This target is a piece, possibly a single domain, of the Retrovirus-related Pol polyprotein from transposon TNT 1-94, from Pentapetalae. The binder is a nanobody, numbered straight along its chain.

Target sequence: MSSYKFDIDKFNGSNDFTLWKLKMKAVLVHQGCAAALEAADKLRITMTDDEKKAMLEKAHSLILLSLTDEVLREVSEETTAAGMWKMLEDKFP

Starting binder: QVQLQESGGGLVQAGGSLRLSCAASGSISSIALVGWYRQAPGKQREFVAISFLDEEGYAGSVKGRFTISRDNAKNTVYLQMNSLEPEDTAVYYCNVFLYGIDYWGQGTQVTVSA

The predicted pose of the binder on its target:
């Protein structure tokens, strides 16, 4: 399932959110899916619908896999990378 | 492949300052995450500072005293350390993270005497 393996400590709600956030942003950039954190209408210009869907799902999966189960449960209602990211930023100053 | 070499460590009295440098053997990509970590005797390695694009992050214990910067033209990452305390005594390691791979330097010793 996972097409990428990276060594990043999972965010557990108590460890350093700033470190996790910046490393996660770097991973998303390196994997070509940082645009998933932008508004959806910004993606339309350069991607097919299939390419956009794959990129959005990849970004969501990468963020999800970097969270402990406890943190994931707090943000699990968010089905998009952008939604999950915003909820994490709102919950963890 | 990037090789990293730290310099600028040494012995300093509490309240003093040091500037660490990390020279890379080649270009540091603009999308690389760069950072500093440290390991004190008997302790686990801990995060000190990171920089990615125009954003920086610091461990709570060093915020306001330490500043990370980088000069891409010189392929060098810096850590300015002010108001040093004995608890800052450690080996300091430079890190570059790119495409899932961590590159580490050999470390430079910083010793802060009371």
């Amino acid at each position: 399932m996972s097409s990428y393996k990276f060594d990043i400590d999972k965010f557990n709600g108590s460890n350093d959110f700033t470190l996790w956030k910046l490393k996660m942003k770097a991973v998303l950039v390196h994997q070509g899916c940082a645009a998933a954190l932008e508004a959806a209408d910004k993606l339309r210009i350069t991607m097919t619908d299939d390419e956009k869907k794959a990129m959005l799902e990849k970004a969501h999966s990468l963020i999800l896999l970097s969270l402990t189960d406890e943190v994931l449960r707090e943000v699990s209602e968010e089905t998009t990378a952008a939604g999950m990211w915003k909820m994490l930023e709102d919950k963890f100053p | 492949q990037v090789q990293l070499q730290e310099s600028g460590g040494g012995l300093v009295q509490a309240g003093g300052s040091l500037r660490l440098s990390c020279a890379a053997s080649g270009s540091i990509s603009s999308i690389a995450l760069v950072g500093w970590y440290r390991q004190a005797p008997g302790k686990q390695r801990e995060f000190v500072a990171i920089s990615f694009l125009d954003e920086e992050g610091y461990a709570g214990s060093v915020k306001g005293r330490f500043t990370i910067s980088r000069d891409n033209a010189k392929n060098t990452v810096y850590l300015q350390m002010n108001s040093l305390e004995p608890e800052d005594t450690a080996v300091y390691y430079c890190n570059v993270f790119l495409y899932g791979i961590d590159y580490w330097g050999q470390g430079t010793q910083v010793t802060v005497s009371a």

The effects on binding, like the structures, are computed rather than measured, and may be mistaken.

Where does the starting binder sit? It covers a largely helical surface of the target. Target L19, L22, A26, V27 and V29 supply greasy contacts, target K23 and K25 bring positive charge, target D7 and D16 bring negative charge, and target H30 is a polar, ring-shaped landmark. All three binder loops (CDRs) take part. In what follows, every change is in the binder, and each mutant is compared with the running best, which at first is the starting binder.

## Mutant 1: positions 55, 97 and 99

Is E55→P + F97→W + Y99→Q expected to increase the affinity of the binder for the target?

Result: No; a large decrease is expected, and the running best stays.

In the running best, E55 (CDR2) pairs its negative charge with target K25 and touches target L22. F97 (CDR3) packs against target K23, V27 and H30, and Y99 (CDR3) packs on target H30 while its backbone hydrogen-bonds there. The mutant has no reliable predicted pose, so its new contacts can't be read. Proline carries no charge, so losing the K25 pairing may contribute, but the three changes can't be separated.

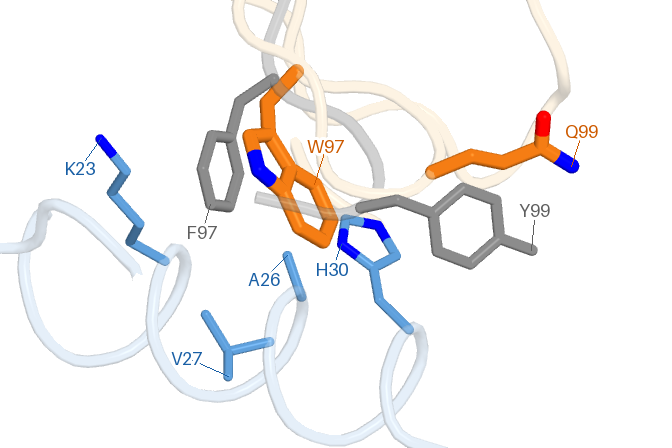
Close-up of F97→W and Y99→Q laid onto the earlier design's pose, with the old side chains gray, the new ones orange and target K23, A26, V27 and H30 blue. These views use one predicted model apiece and draw its polar contacts as dashes; the text goes by what most predictions agree on, which may be fewer bonds.

## Mutant 2: positions 33, 50 and 99

What verdict would you give L33→R + I50→L + Y99→F for binding the target?

Result: Strongly unfavourable; predicted binding goes well down, and the running best stays.

L33 (CDR1) nestles against target L22, K23 and A26, and I50 (CDR2) against target L19 and L22. The predicted complex is too uncertain to show what replaces these contacts. R33 would bring a positive charge to a greasy spot beside target K23, which is also positive, so repulsion is a plausible part of the loss. The shares of L50 and F99 are unknown.

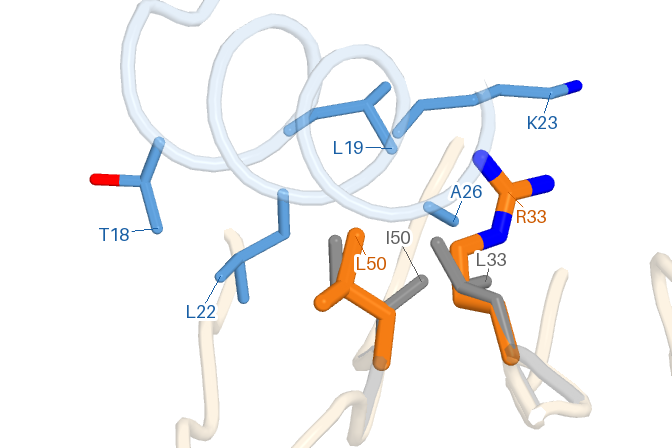
Close-up of L33→R and I50→L laid onto the earlier design's pose, with target T18, L19, L22, K23 and A26.

## Mutant 3: positions 31, 98 and 99

True or false: I31→G + L98→R + Y99→F would boost the binder's affinity for the target.

Result: False; predicted affinity drops sharply, and the running best stays.

I31 (CDR1) packs on target V29 and H30 and hydrogen-bonds to H30 through its backbone. L98 (CDR3) also leans on target H30, as does Y99. No trustworthy pose emerges for the mutant. Glycine has no side chain to pack with, which probably costs greasy contact at position 31, though the other two changes may matter as much.

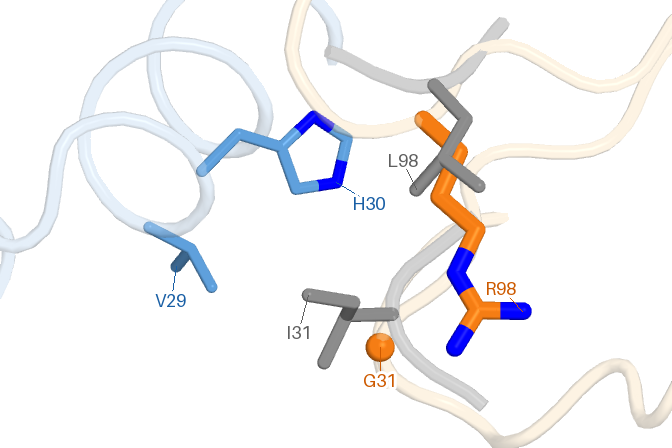
Close-up of I31→G and L98→R, with target V29 and H30.

## Mutant 4: positions 50, 55 and 97

Does I50→M + E55→W + F97→W weaken or strengthen binding to the target?

Result: Weakens, and by a wide margin in the prediction; the running best stays.

These positions touch target L19 and L22 (I50), target L22 and K25 (E55), and target K23, V27 and H30 (F97). The mutant's own contacts are left unresolved. W55 is large and greasy but uncharged, so it can't replace the salt bridge to target K25; that may be one cost among several.

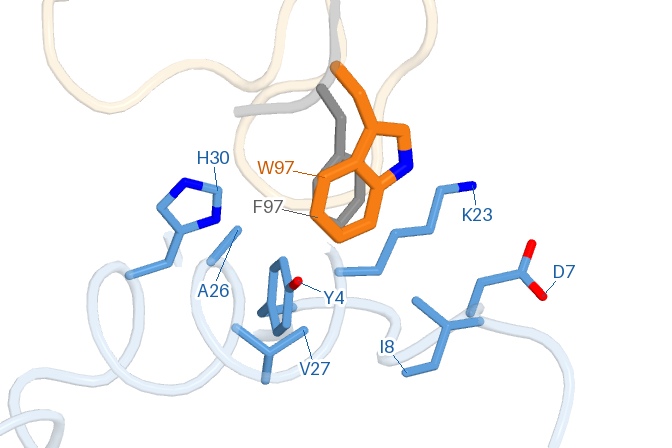
Close-up of F97→W, with target Y4, D7, I8, K23, A26, V27 and H30.

## Mutant 5: positions 52, 58 and 97

Choose one label for F52→V + Y58→G + F97→Y: beneficial, detrimental, or neutral.

Result: Detrimental; predicted binding is worse, and the running best stays.

Here the new contacts can be read, in a shifted pose. F52 (CDR2) packs on target K25, A26 and V29, whereas V52 keeps only K25. Y58 (CDR2) had just a marginal touch on target D16, and G58 has no steady contact. Y97 gains a hydrogen bond to target H30 and packs on V29 and H30, but gives up K23 and V27. The smaller V52 probably covers less greasy surface, though the shift in pose blurs the comparison.

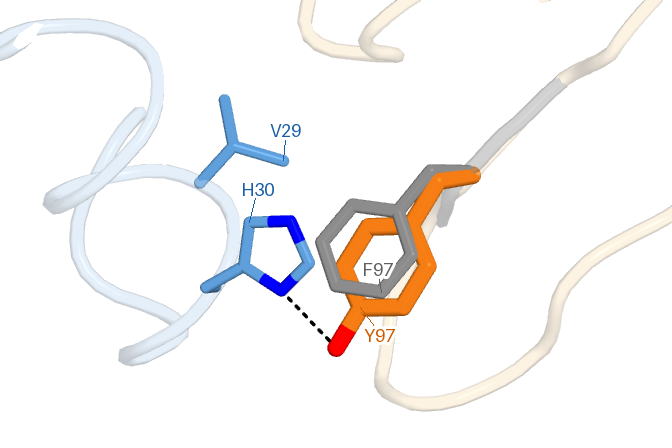
Close-up of F97→Y, with the old binder laid onto the new pose and target V29 and H30 drawn.

## Mutant 6: positions 31, 55 and 100

Is I31→S + E55→G + G100→L likely to strengthen binding?

Result: No, it probably weakens it greatly; the running best stays.

I31 holds target V29 and H30, E55 holds target L22 and K25, and G100 (CDR3) only grazes target H30. What the new residues do is unclear, because the prediction doesn't settle on a pose. S31 is smaller and more polar than isoleucine, and G55 has no charge for target K25. Either loss could hurt, and the effect of L100 is hidden behind them.

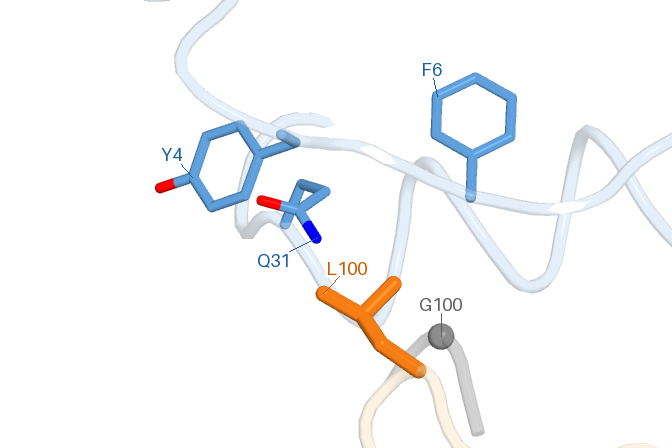
Close-up of G100→L laid onto the earlier design's pose, with target Y4, F6 and Q31.

## Mutant 7: positions 31, 33 and 55

Is I31→A + L33→R + E55→Y expected to increase the affinity of the binder for the target?

Result: No; a large decrease is expected, and the running best stays.

Position 31 faces target V29 and H30, position 33 faces target L22, K23 and A26, and position 55 faces target L22 and K25. Again the complex can't be modelled with confidence. As in mutant 2, R33 puts positive charge near target K23, a likely mismatch, but A31 and Y55 arrive with it and may share the blame.

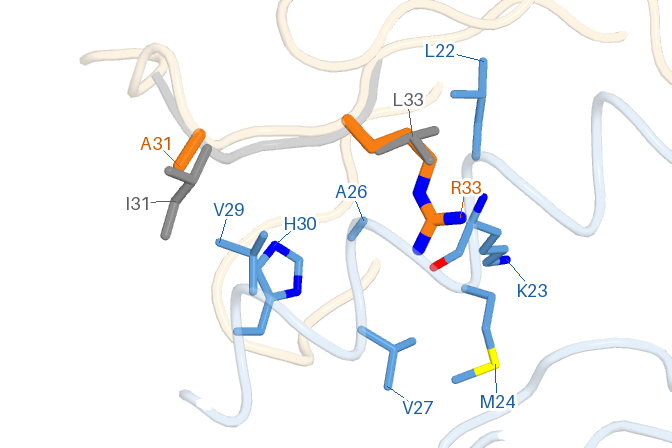
Close-up of L33→R and I31→A laid onto the earlier design's pose, with target L22, K23, M24, A26, V27, V29 and H30.

## Mutant 8: positions 31, 33 and 57

What verdict would you give I31→V + L33→F + G57→H for binding the target?

Result: Favourable; predicted binding goes up, and this mutant becomes the running best.

V31 keeps everything I31 had: packing on target V29 and H30 and the backbone hydrogen bond to H30. F33 touches the same target L22, K23 and A26 as L33 did. The clearest gain is in CDR2, where G57 barely met target T18 and L22, while H57 hydrogen-bonds to target D16 and packs on D16, T18 and L19. Two contacts disappear: F47 (framework) with target D16, and the E55 salt bridge with target K25. The new polar partner for D16 may help, but the gain belongs to the trio.

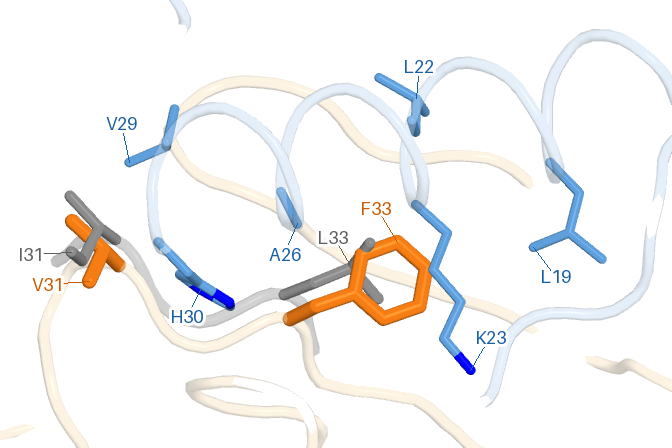
Close-up of L33→F and I31→V, with target L19, L22, K23, A26, V29 and H30.

## Mutant 9: positions 33, 97 and 99

True or false: F33→L + F97→P + Y99→F would boost the binder's affinity for the target.

Result: False; predicted affinity falls steeply, and the running best stays.

L33 is simply the starting residue again, and it was tolerated there, so it is unlikely to explain so large a drop alone. F97 packs on target K23, V27 and H30. P97 lacks an aromatic ring, which may cost contact, but the mutant's pose is too unsure to confirm this, and F99 changes too.

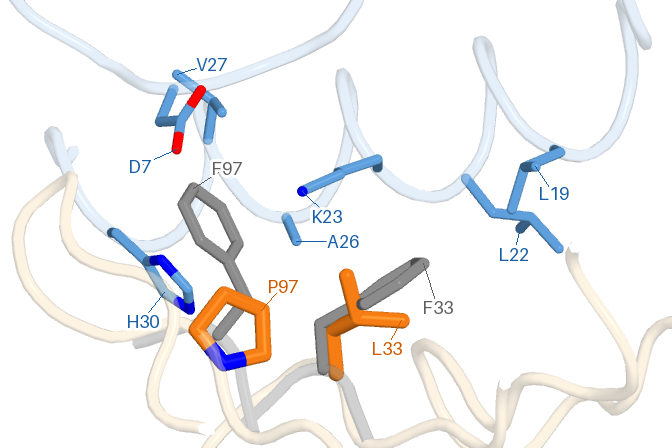
Close-up of F33→L and F97→P laid onto the earlier design's pose, with target D7, L19, L22, K23, A26, V27 and H30.

## Mutant 10: positions 98, 99 and 102

Does L98→K + Y99→F + D102→R weaken or strengthen binding to the target?

Result: Weakens, with a large predicted loss; the running best stays.

L98 and Y99 both pack on target H30. D102 (CDR3) forms a salt bridge with target K23, although it also sits near target D7, which has the same charge. R102 would turn the attraction to K23 into repulsion, a reasonable suspect even if D7 might welcome it. With no dependable pose, the three changes stay entangled.

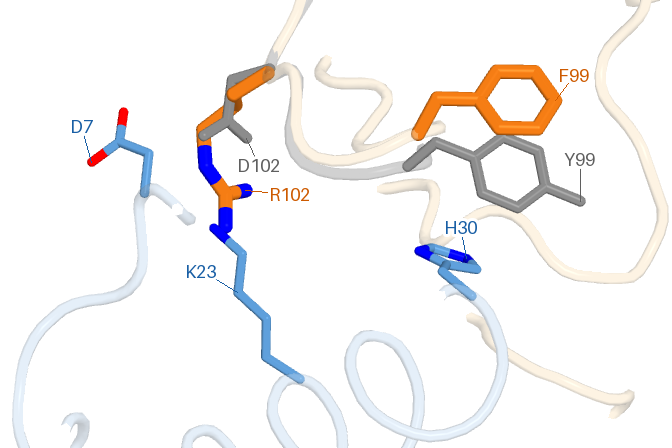
Close-up of Y99→F and D102→R laid onto the earlier design's pose, with target D7, K23 and H30.

## Mutant 11: positions 97, 99 and 100

Choose one label for F97→Y + Y99→R + G100→L: beneficial, detrimental, or neutral.

Result: Detrimental; predicted binding is far worse, and the running best stays.

Many contacts survive. Y97 packs on target F6, A26, V27 and H30, but no longer on K23. R99 keeps the backbone hydrogen bond to target H30 and loses the packing. L100 packs on target H30 and Q31. Elsewhere, Y37 and E55 gain polar links to target K23 and K25, and D102 gains a backbone link to target S3, while L98 lets go of H30 and D102 of K23. This tally doesn't explain so large a drop.

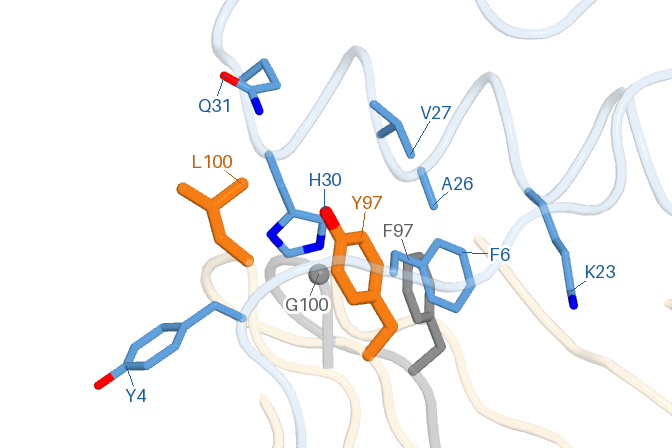
Close-up of F97→Y and G100→L, with target Y4, F6, K23, A26, V27, H30 and Q31.

## Mutant 12: positions 50, 100 and 103

Is I50→V + G100→W + Y103→D likely to strengthen binding?

Result: Yes, likely; predicted binding improves, and this mutant becomes the running best.

G100 only brushed target F6 and H30, while W100 packs on target V27, Q31 and L62. V50 keeps target L19 but drops L22, which F52 now picks up. E55 regains its salt bridge with target K25, and D102 loses its own with K23. Position 103 (CDR3) has no steady target contact before or after. The large aromatic W100 plausibly adds useful surface, though no mutant tests it alone.

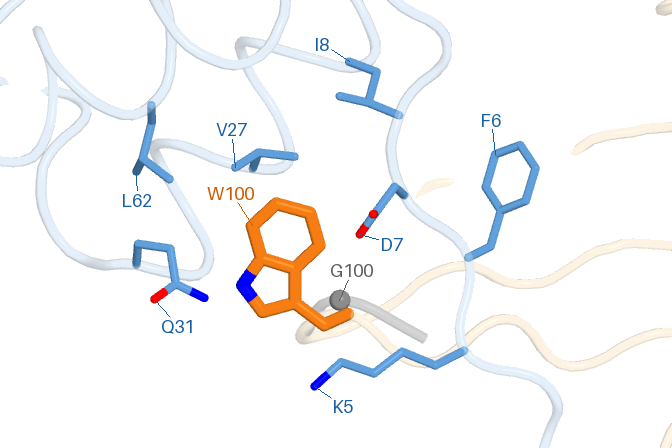
Close-up of G100→W, with target K5, F6, D7, I8, V27, Q31 and L62.

## Mutant 13: positions 31, 52 and 99

Is V31→Y + F52→I + Y99→D expected to increase the affinity of the binder for the target?

Result: No; a large decrease is expected, and the running best stays.

V31 packs on target V29 and H30, F52 on target L22, K25, A26 and V29, and Y99 on H30. Once more the mutant's contacts can't be trusted. I52 is greasy but has no aromatic ring, so it may cover less of that four-residue patch. Y31 and D99 could be equally to blame.

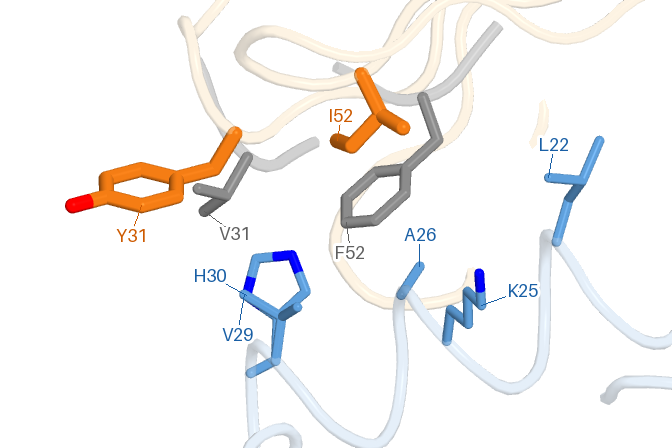
Close-up of F52→I and V31→Y, with target L22, K25, A26, V29 and H30.

## Mutant 14: positions 31, 52 and 97

What verdict would you give V31→L + F52→I + F97→L for binding the target?

Result: Strongly unfavourable; predicted binding goes far down, and the running best stays.

All three replacements are greasy, so polarity isn't the issue. F52 and F97 both give up aromatic rings, at the target L22–V29 patch and at target K23, V27 and H30. That shared loss is a fair guess at the cause, but no firm pose backs it up, and L31 can't be excluded.

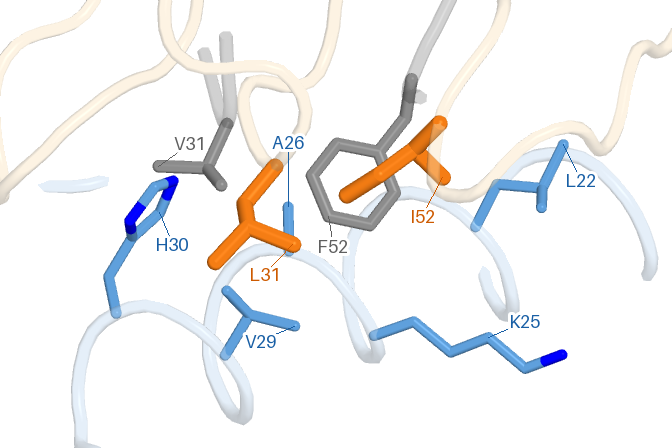
Close-up of F52→I and V31→L, with target L22, K25, A26, V29 and H30.

## Mutant 15: positions 55, 57 and 100

True or false: E55→S + H57→D + W100→L would boost the binder's affinity for the target.

Result: False; predicted affinity drops heavily, and the running best stays.

E55 pairs with target K25, H57 hydrogen-bonds to target D16, and W100 packs on target V27, Q31 and L62. D57 would set a negative charge beside the negative D16, so repulsion is likely there. S55 and L100 may add to the loss, and the uncertain pose can't divide it.

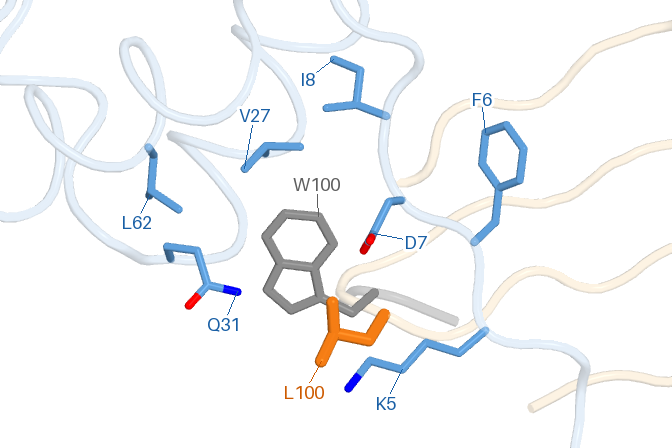
Close-up of W100→L laid onto the earlier design's pose, with target K5, F6, D7, I8, V27, Q31 and L62.

## Mutant 16: positions 31, 98 and 100

Does V31→S + L98→D + W100→L weaken or strengthen binding to the target?

Result: Weakens, by a large predicted margin; the running best stays.

This time the contacts are visible. S31 keeps the backbone hydrogen bond to target H30 but loses the packing on V29 and H30. D98 hardly meets H30, and L100 swaps its three partners for target Y4. F52 also loses target L22, and F97 trades K23 for F6 and A26. Small or charged side chains probably make poor substitutes for greasy ones here, though the three changes act together.

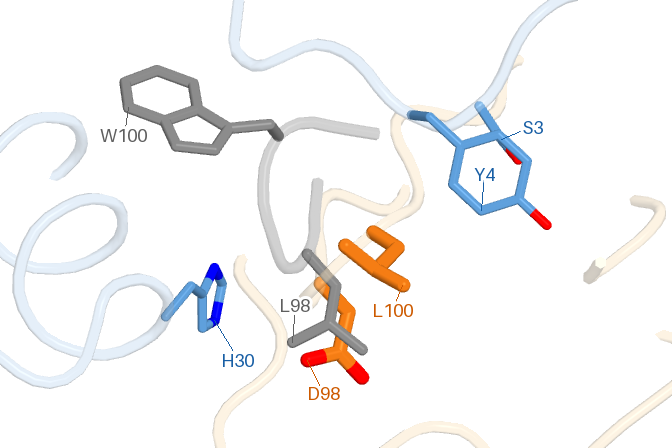
Close-up of W100→L and L98→D, with the old binder laid onto the new pose and target S3, Y4 and H30 drawn.

## Which design is best overall?

Mutant 12 is the best design. It carries I31→V + L33→F + I50→V + G57→H + G100→W + Y103→D and is predicted to bind far better than the starting binder, with moderate confidence in its interface.

Best design: QVQLQESGGGLVQAGGSLRLSCAASGSISSVAFVGWYRQAPGKQREFVAVSFLDEEHYAGSVKGRFTISRDNAKNTVYLQMNSLEPEDTAVYYCNVFLYWIDDWGQGTQVTVSA

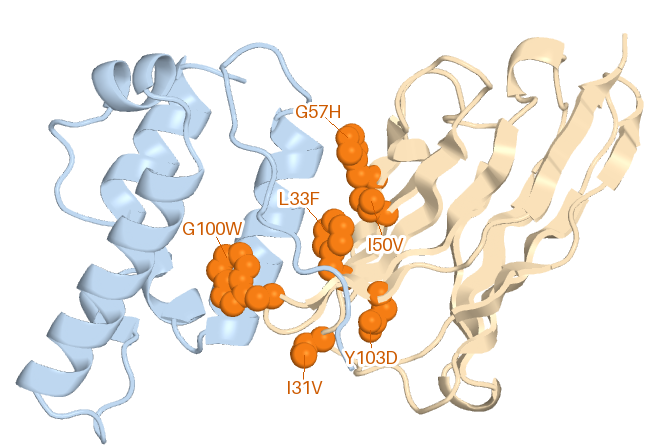
The whole final complex, with the target pale blue, the binder pale orange and the side chains that differ from the start shown as orange spheres.

## What does this target want from a binder?

The predictions favor a broad greasy surface edged with a few well-placed polar groups. At position 31, isoleucine or valine suits target V29 and H30; mutants with glycine, alanine, serine, leucine or tyrosine there all do worse. At 33, leucine and phenylalanine both fit, while arginine appears only in losing mutants. At 50, valine is acceptable, and the leucine and methionine mutants fail.

Aromatic rings look valuable. Phenylalanine is the safest choice at 52 and 97, since every mutant that replaces either one loses, even with tyrosine or tryptophan at 97. Tryptophan at 100 comes with a gain, and leucine there only with losses. Keeping L98 and Y99 beside target H30 is also favored, although no change at either was tried alone.

Charge should answer charge. Histidine at 57 suits target D16, and an acid there looks risky. Glutamate at 55 matches target K25, and every replacement tried sits in a losing mutant; still, mutant 8 improves without that salt bridge, so it is helpful at most. The D102 link to target K23 also seems dispensable, since mutant 12 improves without it, but arginine at 102 is best avoided.

Nearly all of these lessons come from changes made three at a time, so they are leanings to test singly.